# Designing a minibinder against a halobacterial UspA protein

The target is a nucleotide-binding universal stress protein of the UspA family, from Halobacteria.

Target sequence: MVIVAAVDDTTDVDSVSEGRTLAGAFNEELHVVHVRDREEVEAASGGTETVLEGAESDAADIASEVTDDFVPVGRIGDPAQELVSYTNSIDARYLVVGGRKQTPIGKALFGSVTQSVLLSTEIPVVTVPAE

Starting binder: NNNSGSVSDYEISEGEHEGRKVVIFSFTRNGKSMSLLIAKTKDPDRYIFSIMKKGRIIFEQEITKEQLVSALVDLAGLSREDAEKRAEEILSRL

Co-folded model of the target and the binder:
Amino acid sequence: MVIVAAVDDTTDVDSVSEGRTLAGAFNEELHVVHVRDREEVEAASGGTETVLEGAESDAADIASEVTDDFVPVGRIGDPAQELVSYTNSIDARYLVVGGRKQTPIGKALFGSVTQSVLLSTEIPVVTVPAE
Amino acid sequence: NNNSGSVSDYEISEGEHEGRKVVIFSFTRNGKSMSLLIAKTKDPDRYIFSIMKKGRIIFEQEITKEQLVSALVDLAGLSREDAEKRAEEILSRL
């Protein structure tokens, strides 16, 4: 099985760090996934392939702040749908997500991506608090 | 009581999980069944909140009452008013 950490930007290094710890505990690979919006394909001169390579590069740039031991993964689409799909495809043990996207109104427990993941996934989800 | 194109049916019950008394909020949303398990902590203002699907815990965290209300709105699809009432019912049964 595999540990998956989802990242959006450099504020998600704590998600990578938690993912690395879990991967070490289970002697498993760490995959770091970044999902780019479908609209970026329309703006990119190289189309889908260029956007996928950019997403993979974004994941790698973020993860390398923490570790050199990971597999970077780029996806295109709705973040929650792509994360659940990817974690299912590789039989992930855990999905690690950041808490950076908490809404300030109503003291929400989850950001919108995490909420959608929890409604859709059947594997354990680890959240890392936003600080 | 229908807020997402389907009626969110729910049930509140009491049980035990890993040796702890829990109150269980079970519901169906978008054709998928989920259970929220709530337990006391030593802190009267904080609770252990777990999400269970198909007999497996997929999420667990300490939360406040306000966060429980938010979870009932966001996950189970209750109105804010109903979520507040149900949170009080859940916590009163712990």

All structures here are computed, so every effect on binding is a prediction rather than a measurement.

## Step 1: I51Q

The starting binder is the first template, the best design so far against which a replacement is judged. Its I51, in strand 4, rests against target L118 and is changed to glutamine. The replacement is predicted to be very harmful.

The variant has no reliable placement on the target, so its contacts are unknown. A likely reason is that a polar amide pays to shed water beside a leucine side chain, which offers no hydrogen bond in return.

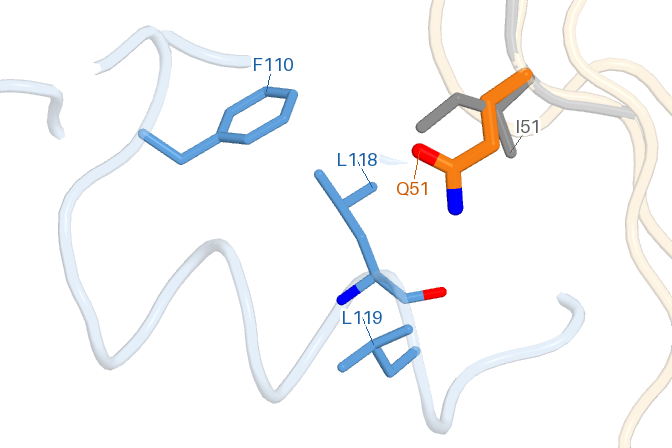
I51Q laid onto the template's pose near target F110, L118 and L119, with the old side chain gray, the new one orange and target residues blue. In every panel, a dashed line is a polar contact in that particular model; the discussion ignores those that don't recur across predictions.

## Step 2: R56W

Binder R56, in strand 5, lies against P124 in a target loop. With tryptophan in its place, the design is predicted to bind much worse.

W56 makes no consistent contact with the target. Aromatic rings often stack well on proline, but here the rigid indole may be unable to reach a surface that the flexible arginine can follow.

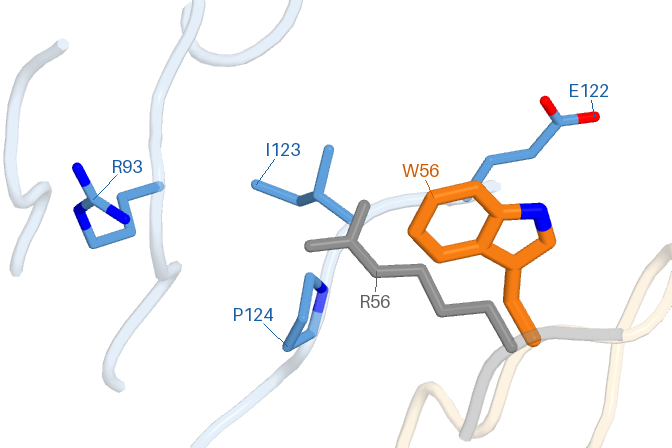
R56W beside target R93, E122, I123 and P124.

## Step 3: K53W

Tryptophan replaces binder K53, a strand 4 residue that hydrogen-bonds to the backbone of target L118, L119 and T121, where a helix ends. The modelled interface deteriorates sharply.

W53 leans on target E122 and makes none of those bonds. Binder K32 now reaches the backbone of target L118 and T121 and touches L119, while binder K54 loses its packing and salt bridge with E122. Lysine probably suits this spot because its charged amine can cap the exposed carbonyls at the helix end, and K32 appears to be an inadequate stand-in.

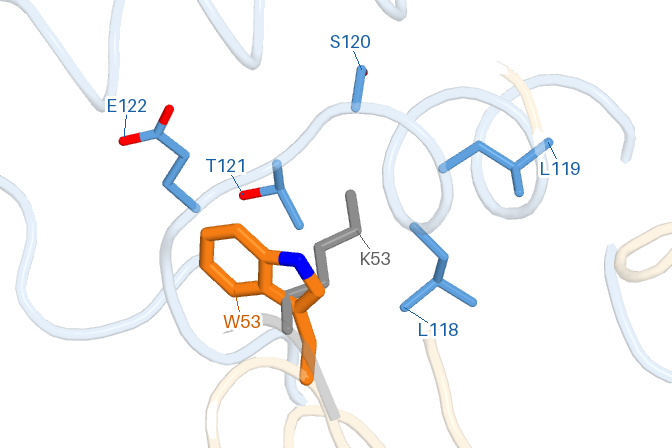
K53W with target L118, L119, S120, T121 and E122.

## Step 4: F59G

In strand 5, binder F59 sits against target F110, L118 and T127. Changing it to glycine is predicted to be strongly deleterious.

No dependable bound arrangement emerges. Removing the ring presumably leaves a gap between hydrophobic surfaces, and glycine's flexibility may also loosen the strand.

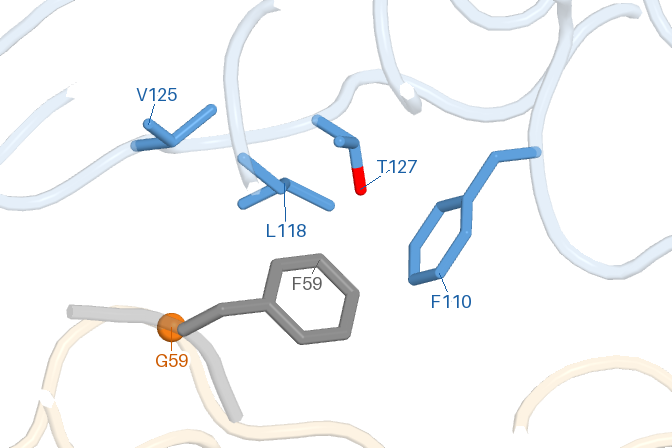
F59G laid onto the template's pose, with target F110, L118, V125 and T127.

## Step 5: I58F

Binder I58 touches target I123 and joins strand 5 to the target through a backbone-to-backbone hydrogen bond with V125. A phenylalanine here is predicted to be very harmful.

The complex is too uncertain for contacts to be assigned. Both side chains are hydrophobic, so shape is the likelier issue: β-branched isoleucine favors an extended strand, whereas a broad ring may crowd the backbone pairing.

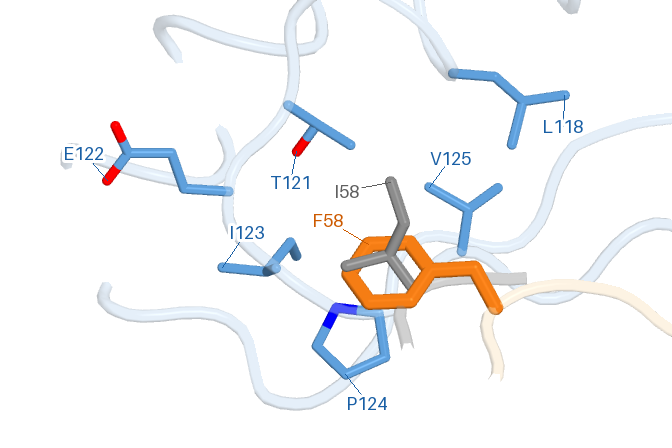
I58F near target L118 and the stretch from T121 to V125.

## Step 6: Q67R

Q67, in binder helix 1, contacts L109 in a target loop and is replaced by arginine. The variant is predicted to bind worse.

R67 still touches L109, but binder I63 no longer does, and binder D74 loses its packing against target Q115. The longer, charged side chain may shift the way the helix and its neighbours settle on the target.

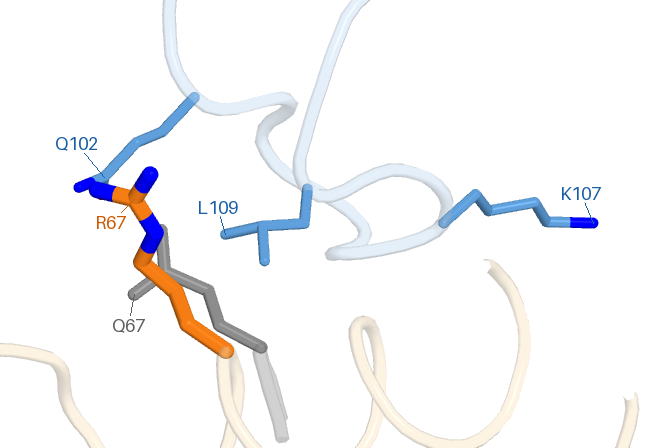
Q67R with target Q102, K107 and L109.

## Step 7: F59V, Q67D and D74Y

Three binder residues change together. In the template, F59 meets target F110, L118 and T127, Q67 meets L109, and D74 lies against Q115 and hydrogen-bonds to it through the binder backbone. The modelled interface deteriorates greatly.

The variant cannot be positioned with confidence. Valine may be too short to fill the phenylalanine's space, and aspartate is a poor partner for leucine, but the loss cannot be assigned to any one replacement.

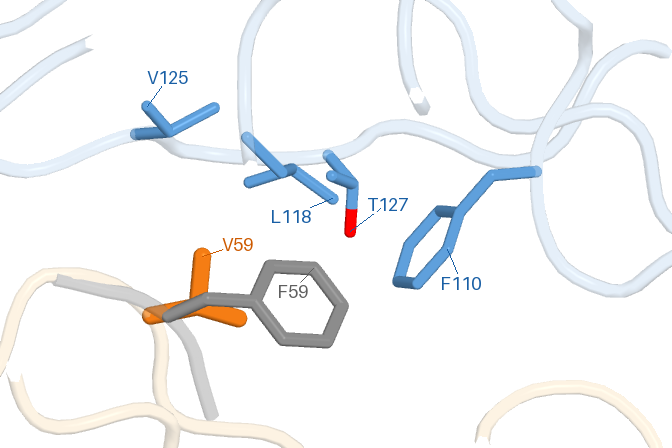
F59V facing target F110, L118, V125 and T127.

## Step 8: M34I, I58M and F59V

Binder M34, in strand 3, touches target L119. It changes along with binder I58, which pairs with target V125 and contacts I123, and binder F59, which covers target F110, L118 and T127. The combination is predicted to be highly deleterious.

There is no trustworthy complex to inspect. All three positions stay hydrophobic, which suggests that length and branching matter too, although the individual effects are not separated.

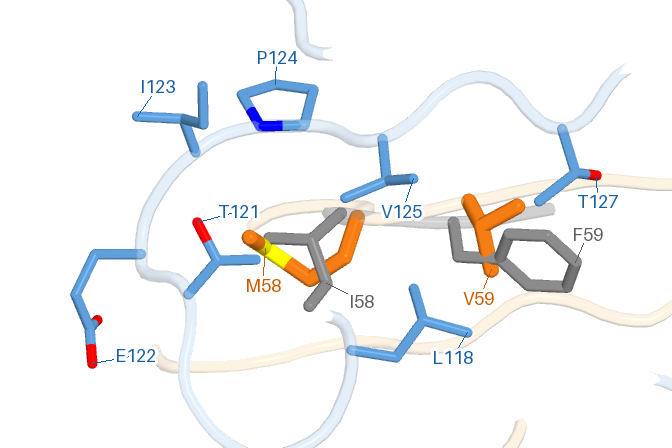
I58M and F59V near target L118, I123, V125 and T127.

## Step 9: K53L

Leucine takes the place of binder K53, the hydrogen-bond donor to the backbone of target L118, L119 and T121. This is predicted to be harmful.

L53 rests on target E122, and binder K54 stops packing against that residue. Binder K32 picks up hydrogen bonds to the backbone of target S120 and T121. The penalty is smaller than with tryptophan, perhaps because leucine is less bulky, but both results point to a need for the amine at position 53.

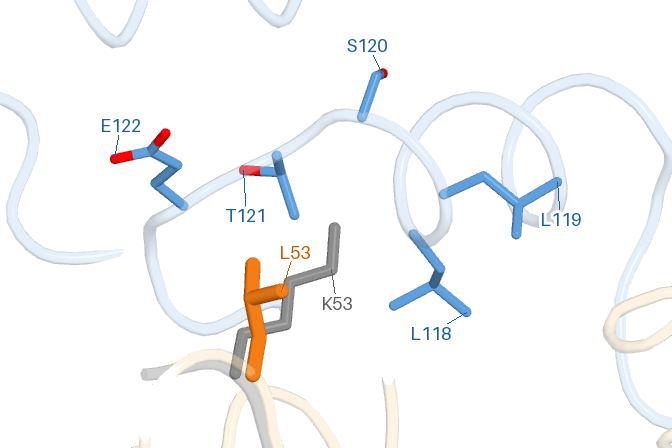
K53L beside the target stretch from L118 to E122.

## Step 10: Q67V

Binder Q67, which lies against target L109, becomes valine. The design is predicted to bind worse than the template.

V67 keeps the contact with L109, while binder I63 loses its own, as it does with Q67R. Since a long charged residue and a short hydrophobic one share this effect, glutamine may help maintain the local packing around L109.

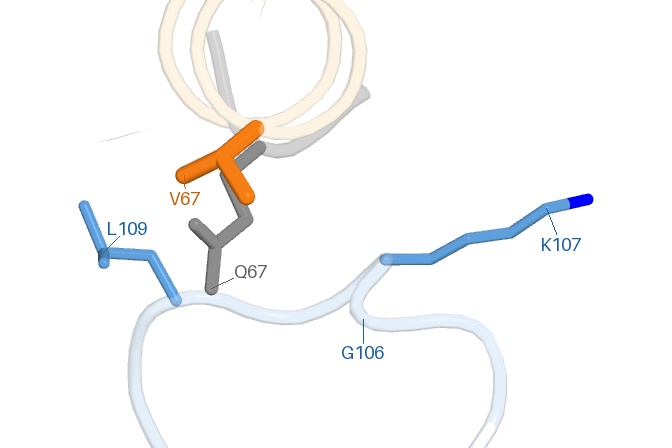
Q67V with target G106, K107 and L109.

## Step 11: A71V

A71, in binder helix 1, only grazes target L109 and is replaced by valine. The modelled interface improves, and this variant becomes the template.

V71 now sits firmly against L109. Its extra methyl groups probably fill space that alanine leaves open, burying more of the target leucine without adding a polar group.

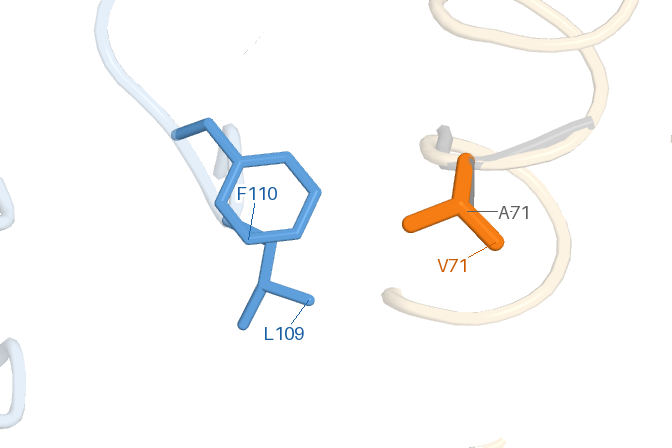
A71V next to target L109 and F110.

## Step 12: F59G

With V71 in the template, glycine again replaces binder F59, which still contacts target F110, L118 and T127. The variant is predicted to bind far worse.

As in step 4, no convincing binding geometry is found. Better packing from helix 1 apparently cannot make up for a missing side chain in strand 5.

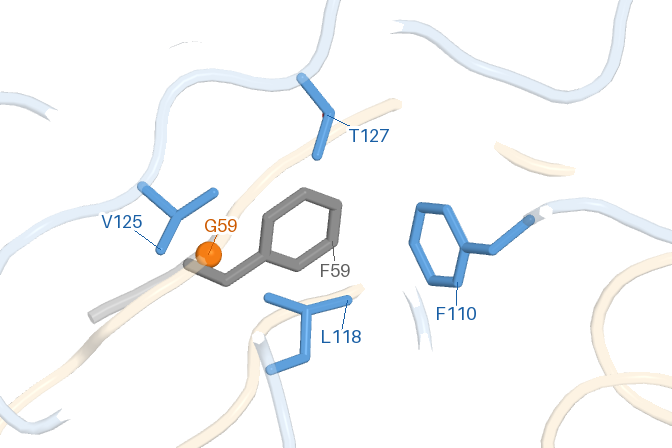
F59G among target F110, L118, V125 and T127.

## Step 13: I58H, V71L and D74N

This step alters binder I58, which contacts target I123 and pairs with V125, binder V71, which presses on target L109, and binder D74, the partner of target Q115. Together the replacements are predicted to be very harmful.

The binder's placement becomes uncertain. Histidine, like phenylalanine in step 5, puts a ring where a β-branched residue sits and could disturb the strand pairing. V71L and D74N are not tested alone, however, and either may contribute.

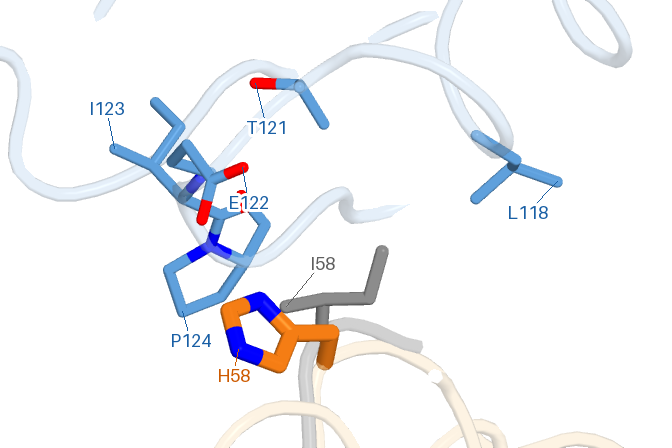
I58H near target L118, T121, E122, I123 and P124.

## Step 14: I57Q, F59L and Q61M

All three replacements fall in binder strand 5. I57 just brushes target P124, F59 lies against F110, L118 and T127, and Q61 hydrogen-bonds to T127. The set is predicted to be beneficial and joins A71V in the template.

Q57 remains at the fringe of P124, and L59 keeps F110 and L118 but lets go of T127. M61 trades the hydrogen bond for packing against target L109 and F110. Elsewhere, binder K54 loses its packing with target E122. Broader hydrophobic cover of L109 and F110 is a plausible source of the gain, but no variant isolates it, so the credit belongs to the set.

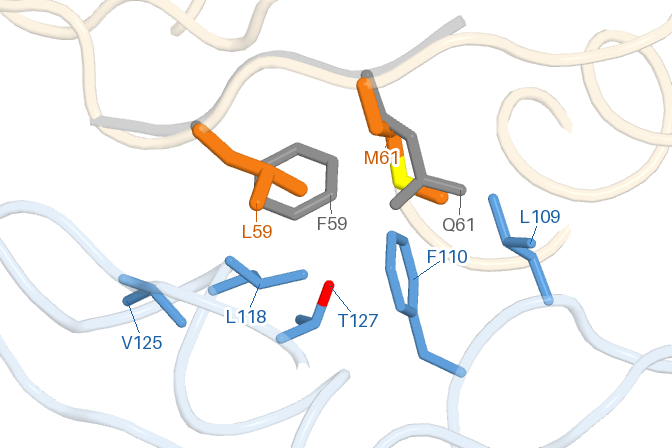
F59L and Q61M with target L109, F110, L118, V125 and T127.

## Step 15: L59Y

Binder L59, in contact with target F110 and L118, becomes tyrosine. The replacement is predicted to be neutral, and the template keeps leucine.

Y59 retains those contacts, reaches target V125 and T127, and hydrogen-bonds to T127. Binder K32 gains a hydrogen bond to the backbone of target S120, while binder S70 loses its bond to the backbone of target K107. The gains may be offset by that loss or by the cost of taking a hydroxyl out of water.

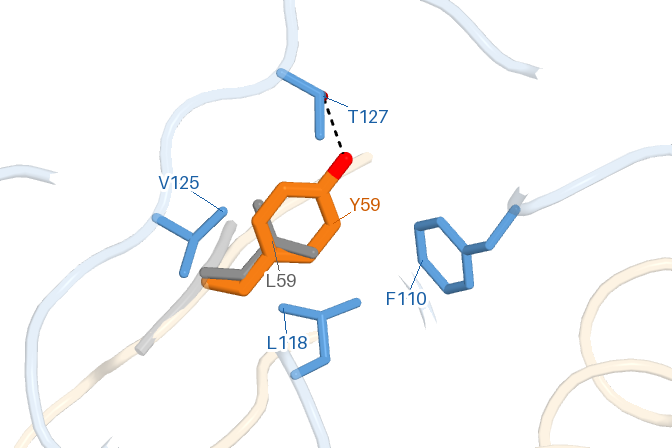
L59Y facing target F110, L118, V125 and T127.

## Step 16: F49Y, E66L and S70R

Binder F49, in strand 4, makes only glancing contact with target F110. In binder helix 1, E66 has no lasting target partner, and S70 hydrogen-bonds to the backbone of target K107. With all three replaced, the modelled interface deteriorates severely, and the template stands.

No reliable complex is available to explain the result. Arginine may be too large for serine's place beside the target loop, or the tyrosine hydroxyl may be buried without a partner, and an effect of E66L cannot be excluded.

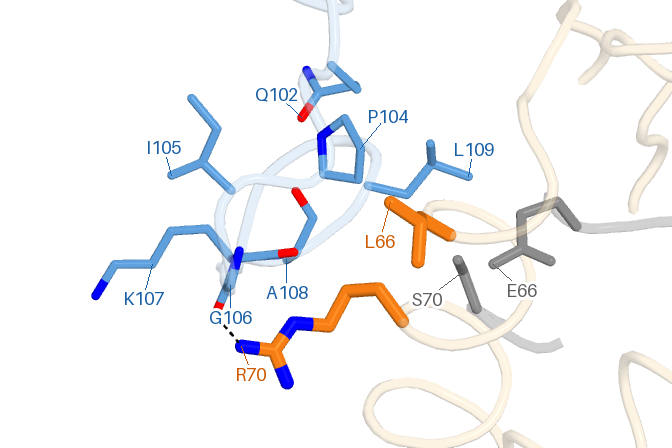
S70R and E66L beside target Q102 and the stretch from P104 to L109.

## The final design and what the target wants

The best design carries I57Q, F59L, Q61M and A71V. It is predicted to bind better than the starting binder, and its interface is modelled with confidence.

Final binder: NNNSGSVSDYEISEGEHEGRKVVIFSFTRNGKSMSLLIAKTKDPDRYIFSIMKKGRQILEMEITKEQLVSVLVDLAGLSREDAEKRAEEILSRL

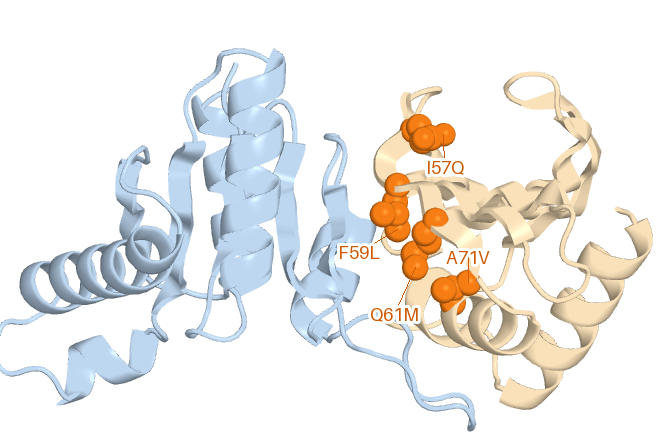
The whole final complex, with the target pale blue, the binder pale orange and the side chains that differ from the start as orange spheres.

The predictions favor well-fitted hydrophobic side chains over target L109, F110, L118 and L119. Binder I51 and L59 cover L118, L59 and M61 meet F110, M61 and V71 meet L109, and M34 and L75 join R29 against L119. Position 59 appears to need a sizeable side chain, with leucine, phenylalanine and tyrosine all accommodated. At position 71, valine is favored over alanine.

Around this patch, the favored design engages the target's backbone. Binder K53 caps the helix end at target L118, L119 and T121, and binder I58 pairs with target V125. Lysine and isoleucine are the preferred residues among those tried there. Binder R56 and S70 bond to the backbone of target E122 and K107 respectively, while binder K54 forms a salt bridge with E122 and binder D74 contacts target Q115. Arginine at 56 and glutamine at 67 are worth keeping, whereas K54, S70 and D74 are never tested alone.

The predictions argue against glutamine at binder position 51, hydrophobic replacements at 53, tryptophan at 56, a bulky ring at 58, glycine at 59, and arginine or valine at 67. Valine at 59 is also suspect, though it appears only in combinations. Added hydrophobic bulk is favored where it seems to fill space near target L109 and F110 while leaving the backbone hydrogen bonds intact.